How can a small protein grip a surface where aromatic and aliphatic side chains lie beside polar backbone groups and charged residues? Covering the nonpolar groups is generally favorable, but any polar group that loses its water needs a new partner. This is the problem posed by a site made largely of strands on the target, a cupin domain-containing protein from Actinomycetes.

Target sequence: MRTLALRGGARVAVVPAEWCDAFGVVIRGRVQLELRDSEPGPILGRGAGFWLRGTGVRALRNPGRRTAKVRVVTPGPARSPASRGTL

The starting design is a 93-residue minibinder: ESIIQRLFKLKSKEAIKEAKKYLKKQLGKNITIKFIFIKHKKHFYAKIIIKKNGKTIIKTALPFSRKFLSKKDKEKIIKILLLTAIVLLEEQQ

Predicted starting complex, target first:
Amino acid sequence: MRTLALRGGARVAVVPAEWCDAFGVVIRGRVQLELRDSEPGPILGRGAGFWLRGTGVRALRNPGRRTAKVRVVTPGPARSPASRGTL
Amino acid sequence: ESIIQRLFKLKSKEAIKEAKKYLKKQLGKNITIKFIFIKHKKHFYAKIIIKKNGKTIIKTALPFSRKFLSKKDKEKIIKILLLTAIVLLEEQQ
Repeated sequence: MRTLALRGGARVAVVPAEWCDAFGVVIRGRVQLELRDSEPGPILGRGAGFWLRGTGVRALRNPGRRTAKVRVVTPGPARSPASRGTL
Repeated sequence: ESIIQRLFKLKSKEAIKEAKKYLKKQLGKNITIKFIFIKHKKHFYAKIIIKKNGKTIIKTALPFSRKFLSKKDKEKIIKILLLTAIVLLEEQQ
């Protein structure tokens, strides 16, 4: 689990391989989702969650002047069940 | 490893159960947890609202695409809403 800090006007690209099944939560400030072809998406404030995979999000942008913070949660490897055996 | 990451690794039904249990433990008595799915024209949103003593203490929203319409997709959305609420709770502490 990571926290991204975006200074005013900053843009952070979404890396598809790293963000496979991740979700984000805006914990400070506001971020604007940037979609394919730099199409502007919604502006999300504190408390808003957003999905990363399959949503077309390509970047996060801070449209304001104050630092925004986003908590990014990745699933990590699922806890593996034991092999089919009983071990 | 955080409670959020432990719960995220669980399958959706188990994660929902454990996340509700955790929220009730942290917030104490007289809490309600409500999920609302909203379709407004072509846009879809899911919300979680947590009240304590009748007062809203946590409210989050999660937009999603139409491809999350199955029962399993709804469970995944509910799981993520609960985890979002836990993230916000931890930021307030």

All structures and binding effects described here are computed, and nothing has been measured. Substitutions are always in the binder, and each variant is compared with the parent sequence, meaning the best design so far.

A61N and L83I come together. Binder Ala61, in strand 3, makes a backbone hydrogen bond with target Gly49, and Leu83, in helix 3, rests on target Phe23. Which label fits the pair: beneficial, detrimental, or neutral?

Prediction: Detrimental. Asn61 keeps the backbone bond, but Ile83 has no steady contact and the binder shifts. Losing the contact with Phe23 may be responsible, although this variant cannot separate the two substitutions. Neither is kept.

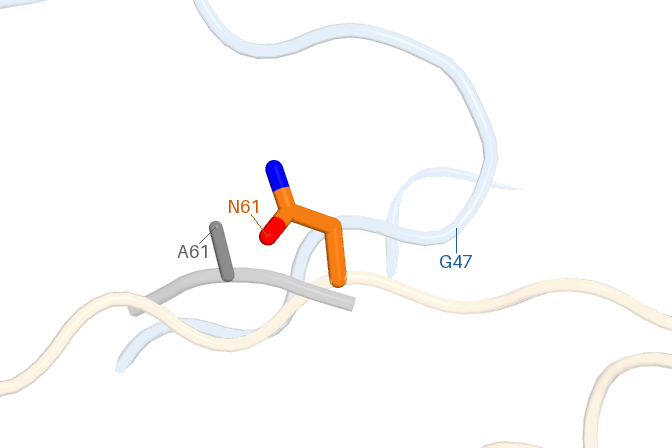
A61N is shown with target Gly47, with the old side chain in gray, the new one in orange and the target in blue. Each close-up shows one of several predicted models, with close polar atoms joined by dashes; the description keeps to bonds found in a majority of the models.

Binder Ile80, in helix 3, lies against target Phe23 and Trp51. In which direction does I80V push predicted binding?

Prediction: Nowhere; it stays about level. Valine still reaches both rings, though binder Ile77 loses touch with Trp51. A slightly smaller nonpolar side chain seems sufficient. The parent sequence stands.

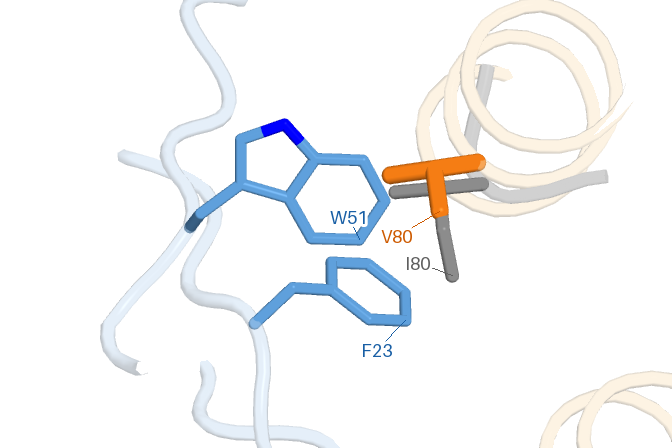
I80V is shown with target Phe23 and Trp51.

Consider A61K, where the binder's alanine meets target Gly49 through the backbone alone. Does it raise, lower, or preserve predicted binding?

Prediction: Raises it. Lys61 keeps that bond, adds another to the backbone of target Gly47 and leans on target Ala48, while binder Pro63 gains target Leu44. A longer side chain probably helps seat the binder's strand along the target's. A61K joins the parent sequence.

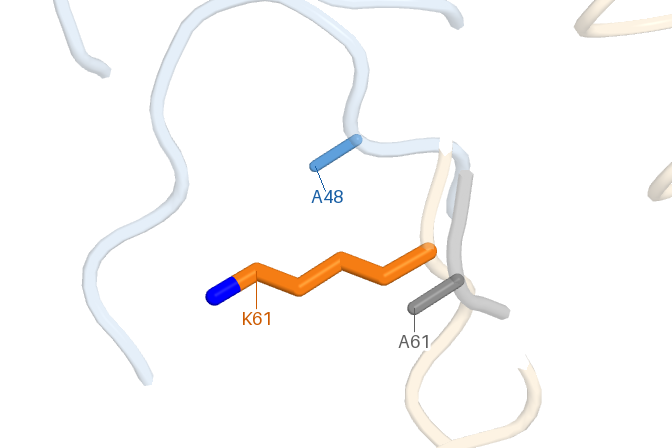
A61K is shown with target Ala48.

T84G and L88Y both alter helix 3, where Thr84 touches target Val25 and Leu88 touches target Val25 and Gly47. Is the pair beneficial, detrimental, or neutral?

Prediction: Detrimental, by a large margin. Gly84 only grazes target Phe23 and Val25. Tyr88 keeps Gly47 and hydrogen-bonds to target Arg46, but leaves Val25. Uncovering that valine is a plausible cost, and glycine may also weaken the helix. Neither substitution can be blamed alone, and both are dropped.

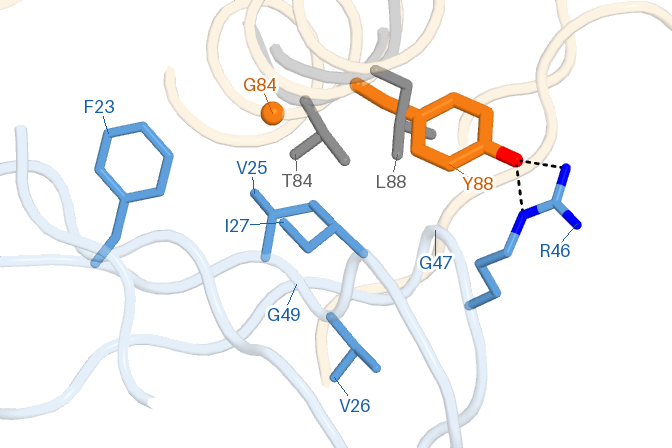
T84G and L88Y are shown with target residues including Phe23, Val25, Arg46 and Gly47.

Binder His43, in strand 2, has no lasting contact with the target. In which direction does H43F push predicted binding?

Prediction: Upward. Phe43 settles against target Gly41 and Pro42. Binder Pro63 also reaches Pro42, binder Thr60 hydrogen-bonds to the backbone of target Gly47, and binder Ile4 gains target Phe23. Aromatic rings fit well against proline and the open backbone of glycine, which likely explains the gain. H43F is carried forward.

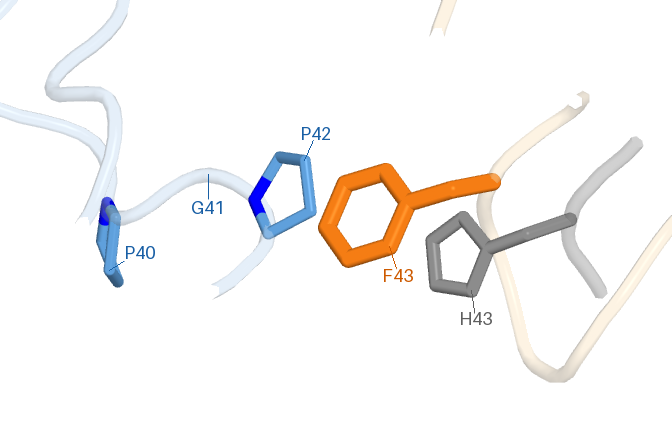
H43F is shown with target Pro40, Gly41 and Pro42.

Consider F8R, in helix 1, where the phenylalanine contacts target Ala22, Phe23, Val73, Thr74 and Pro75. Does it raise, lower, or preserve predicted binding?

Prediction: Roughly preserves it. Arg8 retains Phe23, Val73 and Pro75, and binder Phe64 gains target Trp51 and Gly54. The hydrocarbon stretch of arginine may partly stand in for the ring. The parent sequence keeps Phe8.

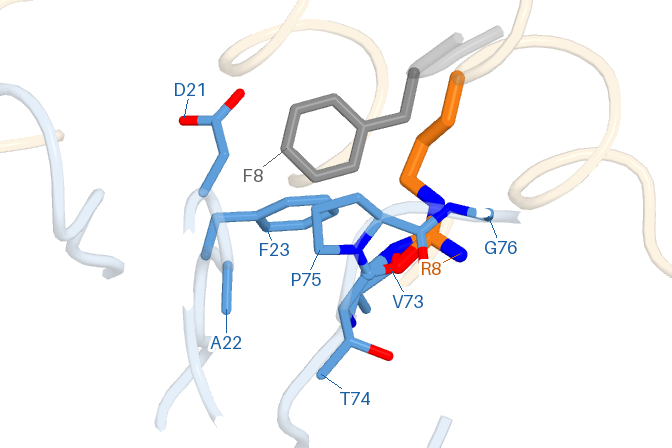
F8R is shown with target residues including Phe23, Val73 and Pro75.

V87M and E91I are paired in helix 3. Val87 touches target Phe23, Val25 and Arg71, while Glu91 touches target Ile27 and forms a salt bridge with Arg71. Which label applies: beneficial, detrimental, or neutral?

Prediction: Neutral. Met87 keeps the same partners, and Ile91 keeps Ile27 without the salt bridge. Either that bridge matters little or other changes offset its loss, perhaps a new one between binder Arg66 and target Glu39. The pair is not adopted.

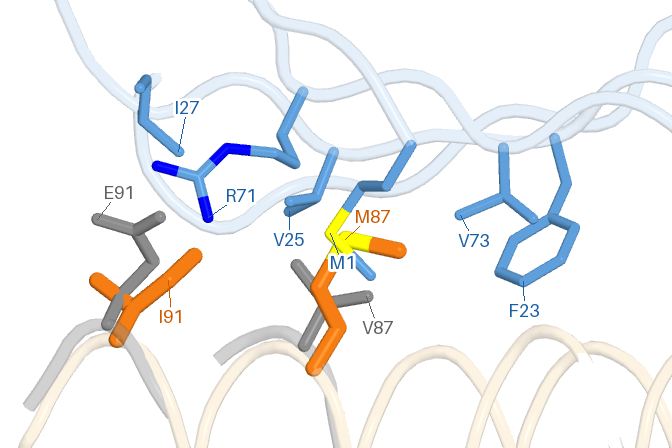
V87M and E91I are shown with target residues including Phe23, Val25, Ile27 and Arg71.

Binder Ile4, in helix 1, sits against target Met1, Phe23 and Val73. In which direction does I4Y push predicted binding?

Prediction: Neither way to speak of. Tyr4 holds Met1 and Val73 but gives up Phe23. The position appears to accept a ring without profiting from it, and Ile4 stays.

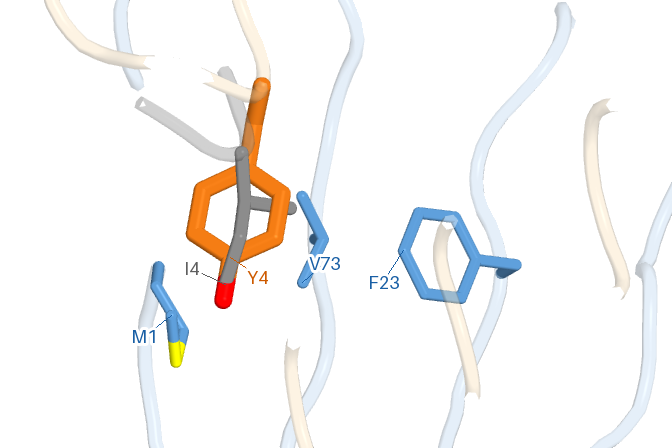
I4Y is shown with target Met1, Phe23 and Val73.

Consider L69V, at a binder loop position with no steady target contact. Does it raise, lower, or preserve predicted binding?

Prediction: Preserves it, more or less. Val69 also stays clear of the target, which probably explains the indifference, even though binder Phe64 gains target Trp51 and Gly54. The parent sequence is unchanged.

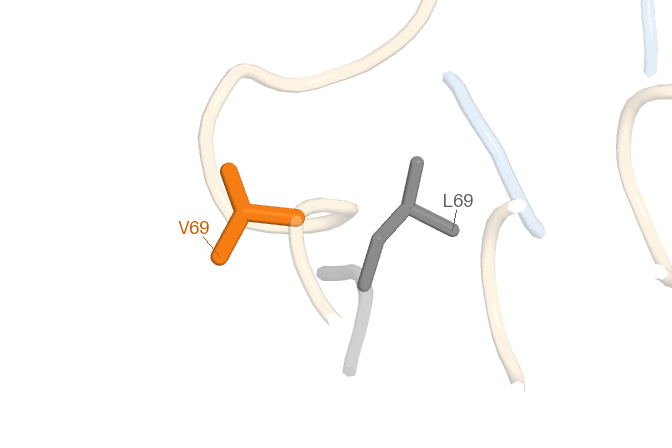
L69V is shown with the old binder laid onto the new pose and no target residue near enough to draw.

K61R replaces the binder lysine that leans on target Ala48 and pairs with the backbone of target Gly49. Is it beneficial, detrimental, or neutral?

Prediction: Neutral. Arg61 keeps the backbone pairing and trades Ala48 for a hydrogen bond to the backbone of target Ile43. Either long, basic side chain seems able to find a useful contact here. Lys61 remains.

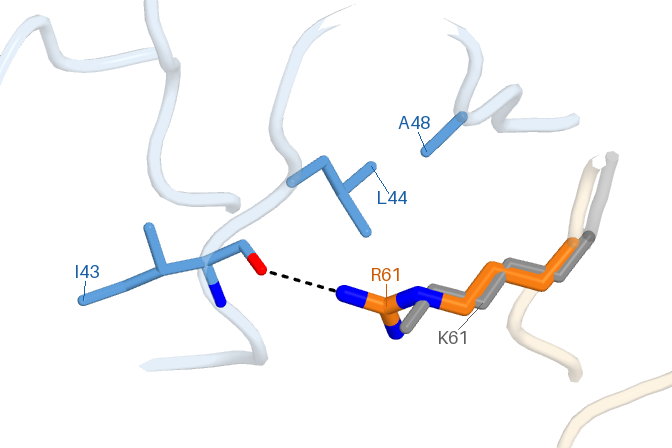
K61R is shown with target Ile43, Leu44 and Ala48.

In the binder's helix 3, Leu83 contacts target Phe23 and Thr84 contacts target Val25. In which direction do L83F and T84F together push predicted binding?

Prediction: Downward. Phe83 still meets Phe23, and Phe84 spans target Gly24, Val25 and Gly49. However, the binder shifts, and its Ile4 loses target Phe23 and Val73. Two adjacent rings may be too bulky for the original fit, though their separate effects are unknown. Both are discarded.

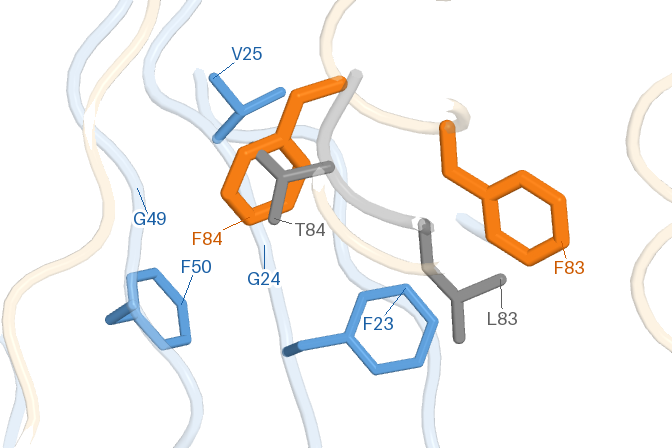
L83F and T84F are shown with target Phe23, Gly24, Val25, Gly49 and Phe50.

Consider L62R, in strand 3, where the leucine nestles against target Gly49, Phe50 and Trp51. Does it raise, lower, or preserve predicted binding?

Prediction: Lowers it. Arg62 leaves the aromatic residues for target Leu44 and Ala48 and hydrogen-bonds to the Gly49 backbone. The binder moves, and its Phe43 loses target Pro42. A charged group probably suits this aromatic patch poorly, so Leu62 is retained.

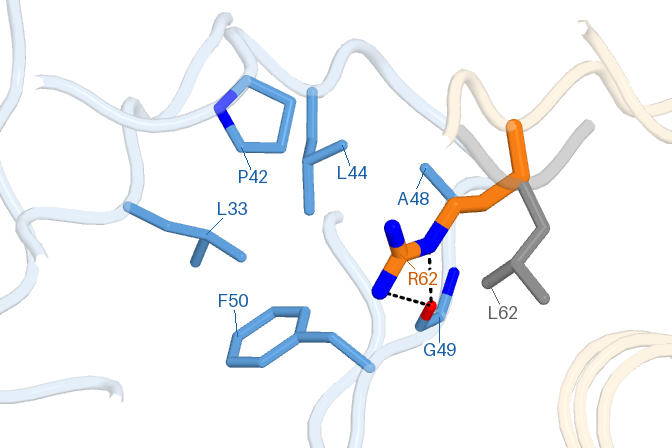
L62R is shown with target residues including Leu44, Ala48, Gly49 and Phe50, with the old binder laid onto the new pose.

V87D replaces the helix 3 valine that touches target Phe23, Val25 and Arg71. Which label fits: beneficial, detrimental, or neutral?

Prediction: Detrimental. Asp87 keeps Val25 and forms a salt bridge with Arg71, but it loses Phe23, and binder Glu91 loses target Ile27. Stripping water from a carboxylate beside nonpolar residues likely costs more than the bridge returns. Val87 stays.

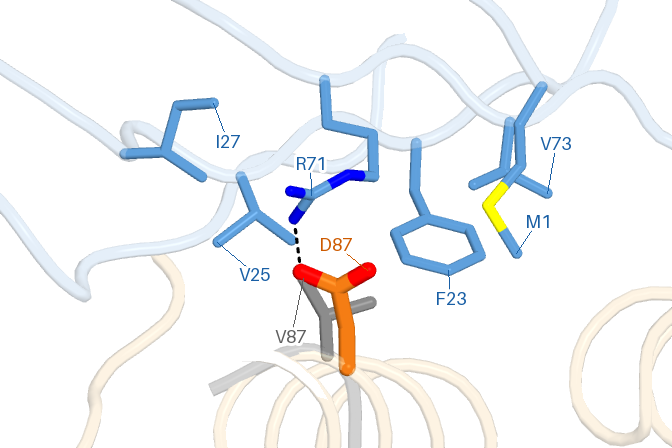
V87D is shown with target residues including Phe23, Val25, Ile27 and Arg71.

Binder Leu83 rests on target Phe23. In which direction does L83I, now on its own, push predicted binding?

Prediction: Downward. Ile83 again makes no steady contact, and again the binder shifts. Isoleucine has the same atoms as leucine but branches nearer the backbone, so shape appears to matter here. This suggests that L83I could account for the earlier decline alongside A61N. The parent sequence keeps leucine.

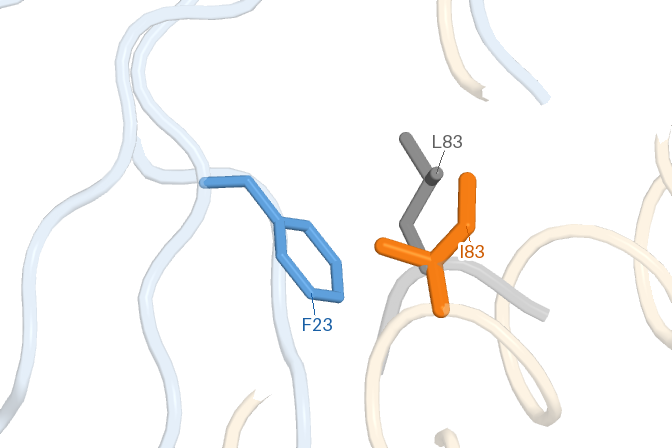
L83I is shown with target Phe23.

Consider F64Y, in a binder loop where the phenylalanine only brushes target Gly54 and Thr55. Does it raise, lower, or preserve predicted binding?

Prediction: Essentially preserves it. Tyr64 touches the same residues just as lightly, so its hydroxyl seems to add little, although binder Ser65 gains a hydrogen bond to the Gly54 backbone. The substitution is not kept.

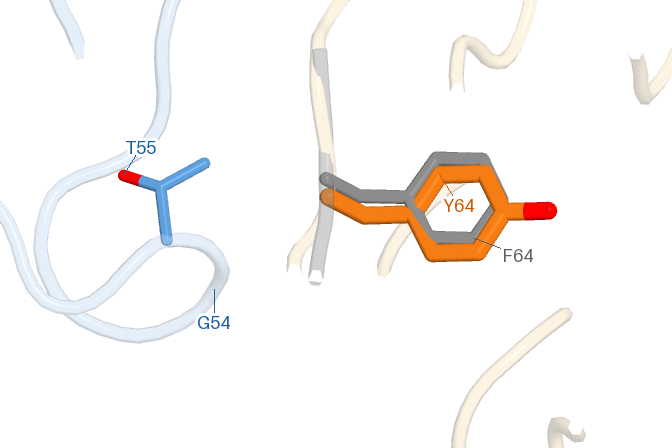
F64Y is shown with target Gly54 and Thr55.

Q5E and T84M come together. Gln5, in helix 1, skims target Met1, Val73 and Thr74, and Thr84, in helix 3, contacts target Val25. Is the pair beneficial, detrimental, or neutral?

Prediction: Beneficial. Glu5 lies against Met1 and hydrogen-bonds to its backbone, while Met84 covers target Phe23, Val25 and Gly49. Flexible methionine may fill space that glycine leaves empty and phenylalanine crowds. However, position 84 never changes alone in these variants, and Glu5 could contribute as well. Both are carried forward.

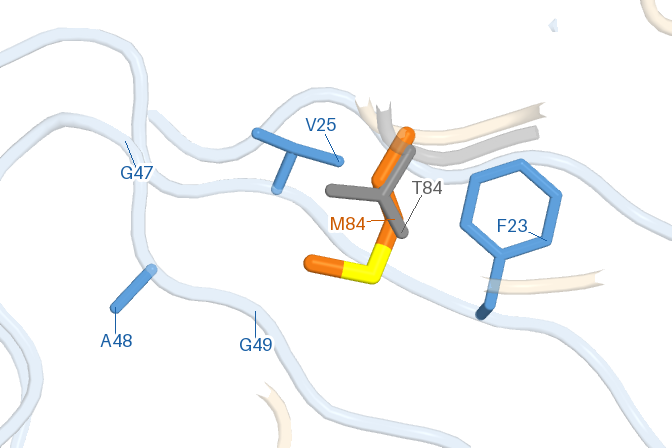
T84M is shown with target Phe23, Val25, Gly47, Ala48 and Gly49.

Binder Phe68, in a loop, lies across target Trp51, Arg53 and Gly54. In which direction does F68L push predicted binding?

Prediction: Nowhere appreciable. Leu68 keeps only a faint contact with Arg53, and the contacts do not explain why this costs so little. Phe68 remains.

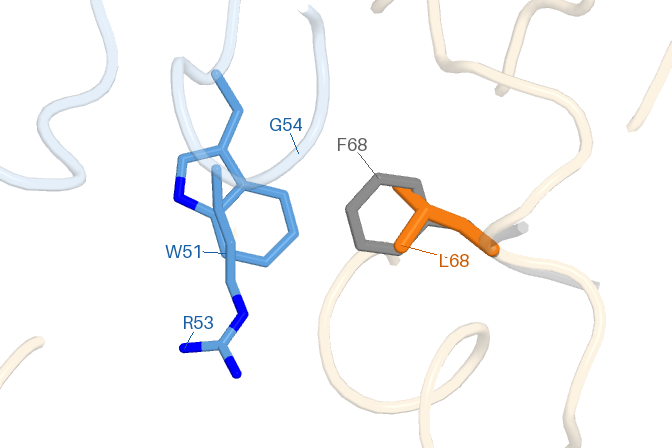
F68L is shown with target Trp51, Arg53 and Gly54.

The best design overall carries Q5E, H43F, A61K and T84M. It is predicted to bind far better than the starting design, and its interface is modelled with confidence.

Final sequence: ESIIERLFKLKSKEAIKEAKKYLKKQLGKNITIKFIFIKHKKFFYAKIIIKKNGKTIIKTKLPFSRKFLSKKDKEKIIKILLLMAIVLLEEQQ

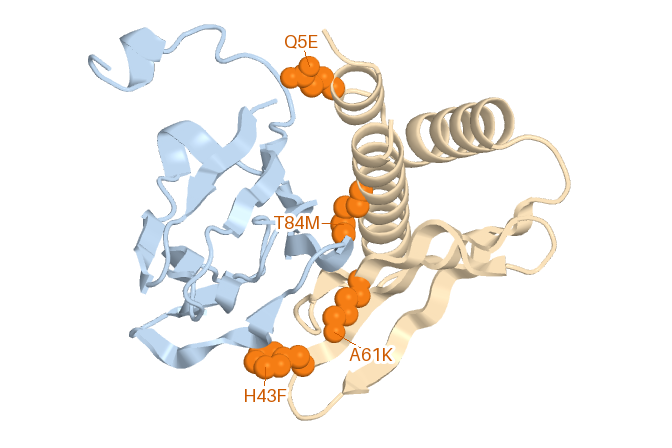
The whole final complex is shown with the target in pale blue, the binder in pale orange and the side chains that differ from the start as orange spheres.

For this target, the predictions favor a binder that combines a nonpolar helix face with a paired strand. On helix 3, binder Ile80, Leu83, Met84, Val87 and Leu88 together cover target Phe23, Val25 and Trp51. Leucine is favored at 83, while 80 also accepts valine and 87 appears to accept methionine. Met84 is favored in company with Glu5, which bonds to the backbone of target Met1. Binder positions 4 and 8 cover target Val73 and tolerate the large replacements tried.

Along the strand, the predictions favor backbone pairing with target Gly49, lysine or arginine at binder position 61, and leucine at 62 against target Phe50 and Trp51. Phenylalanine at binder position 43 extends the interface onto target Gly41 and Pro42.

They disfavor arginine at 62, aspartate at 87 and isoleucine at 83, as well as the binder pairs Phe83 with Phe84 and Gly84 with Tyr88. At the center of this site, a new hydrogen bond or salt bridge is not expected to repay the loss of well-fitted nonpolar contact.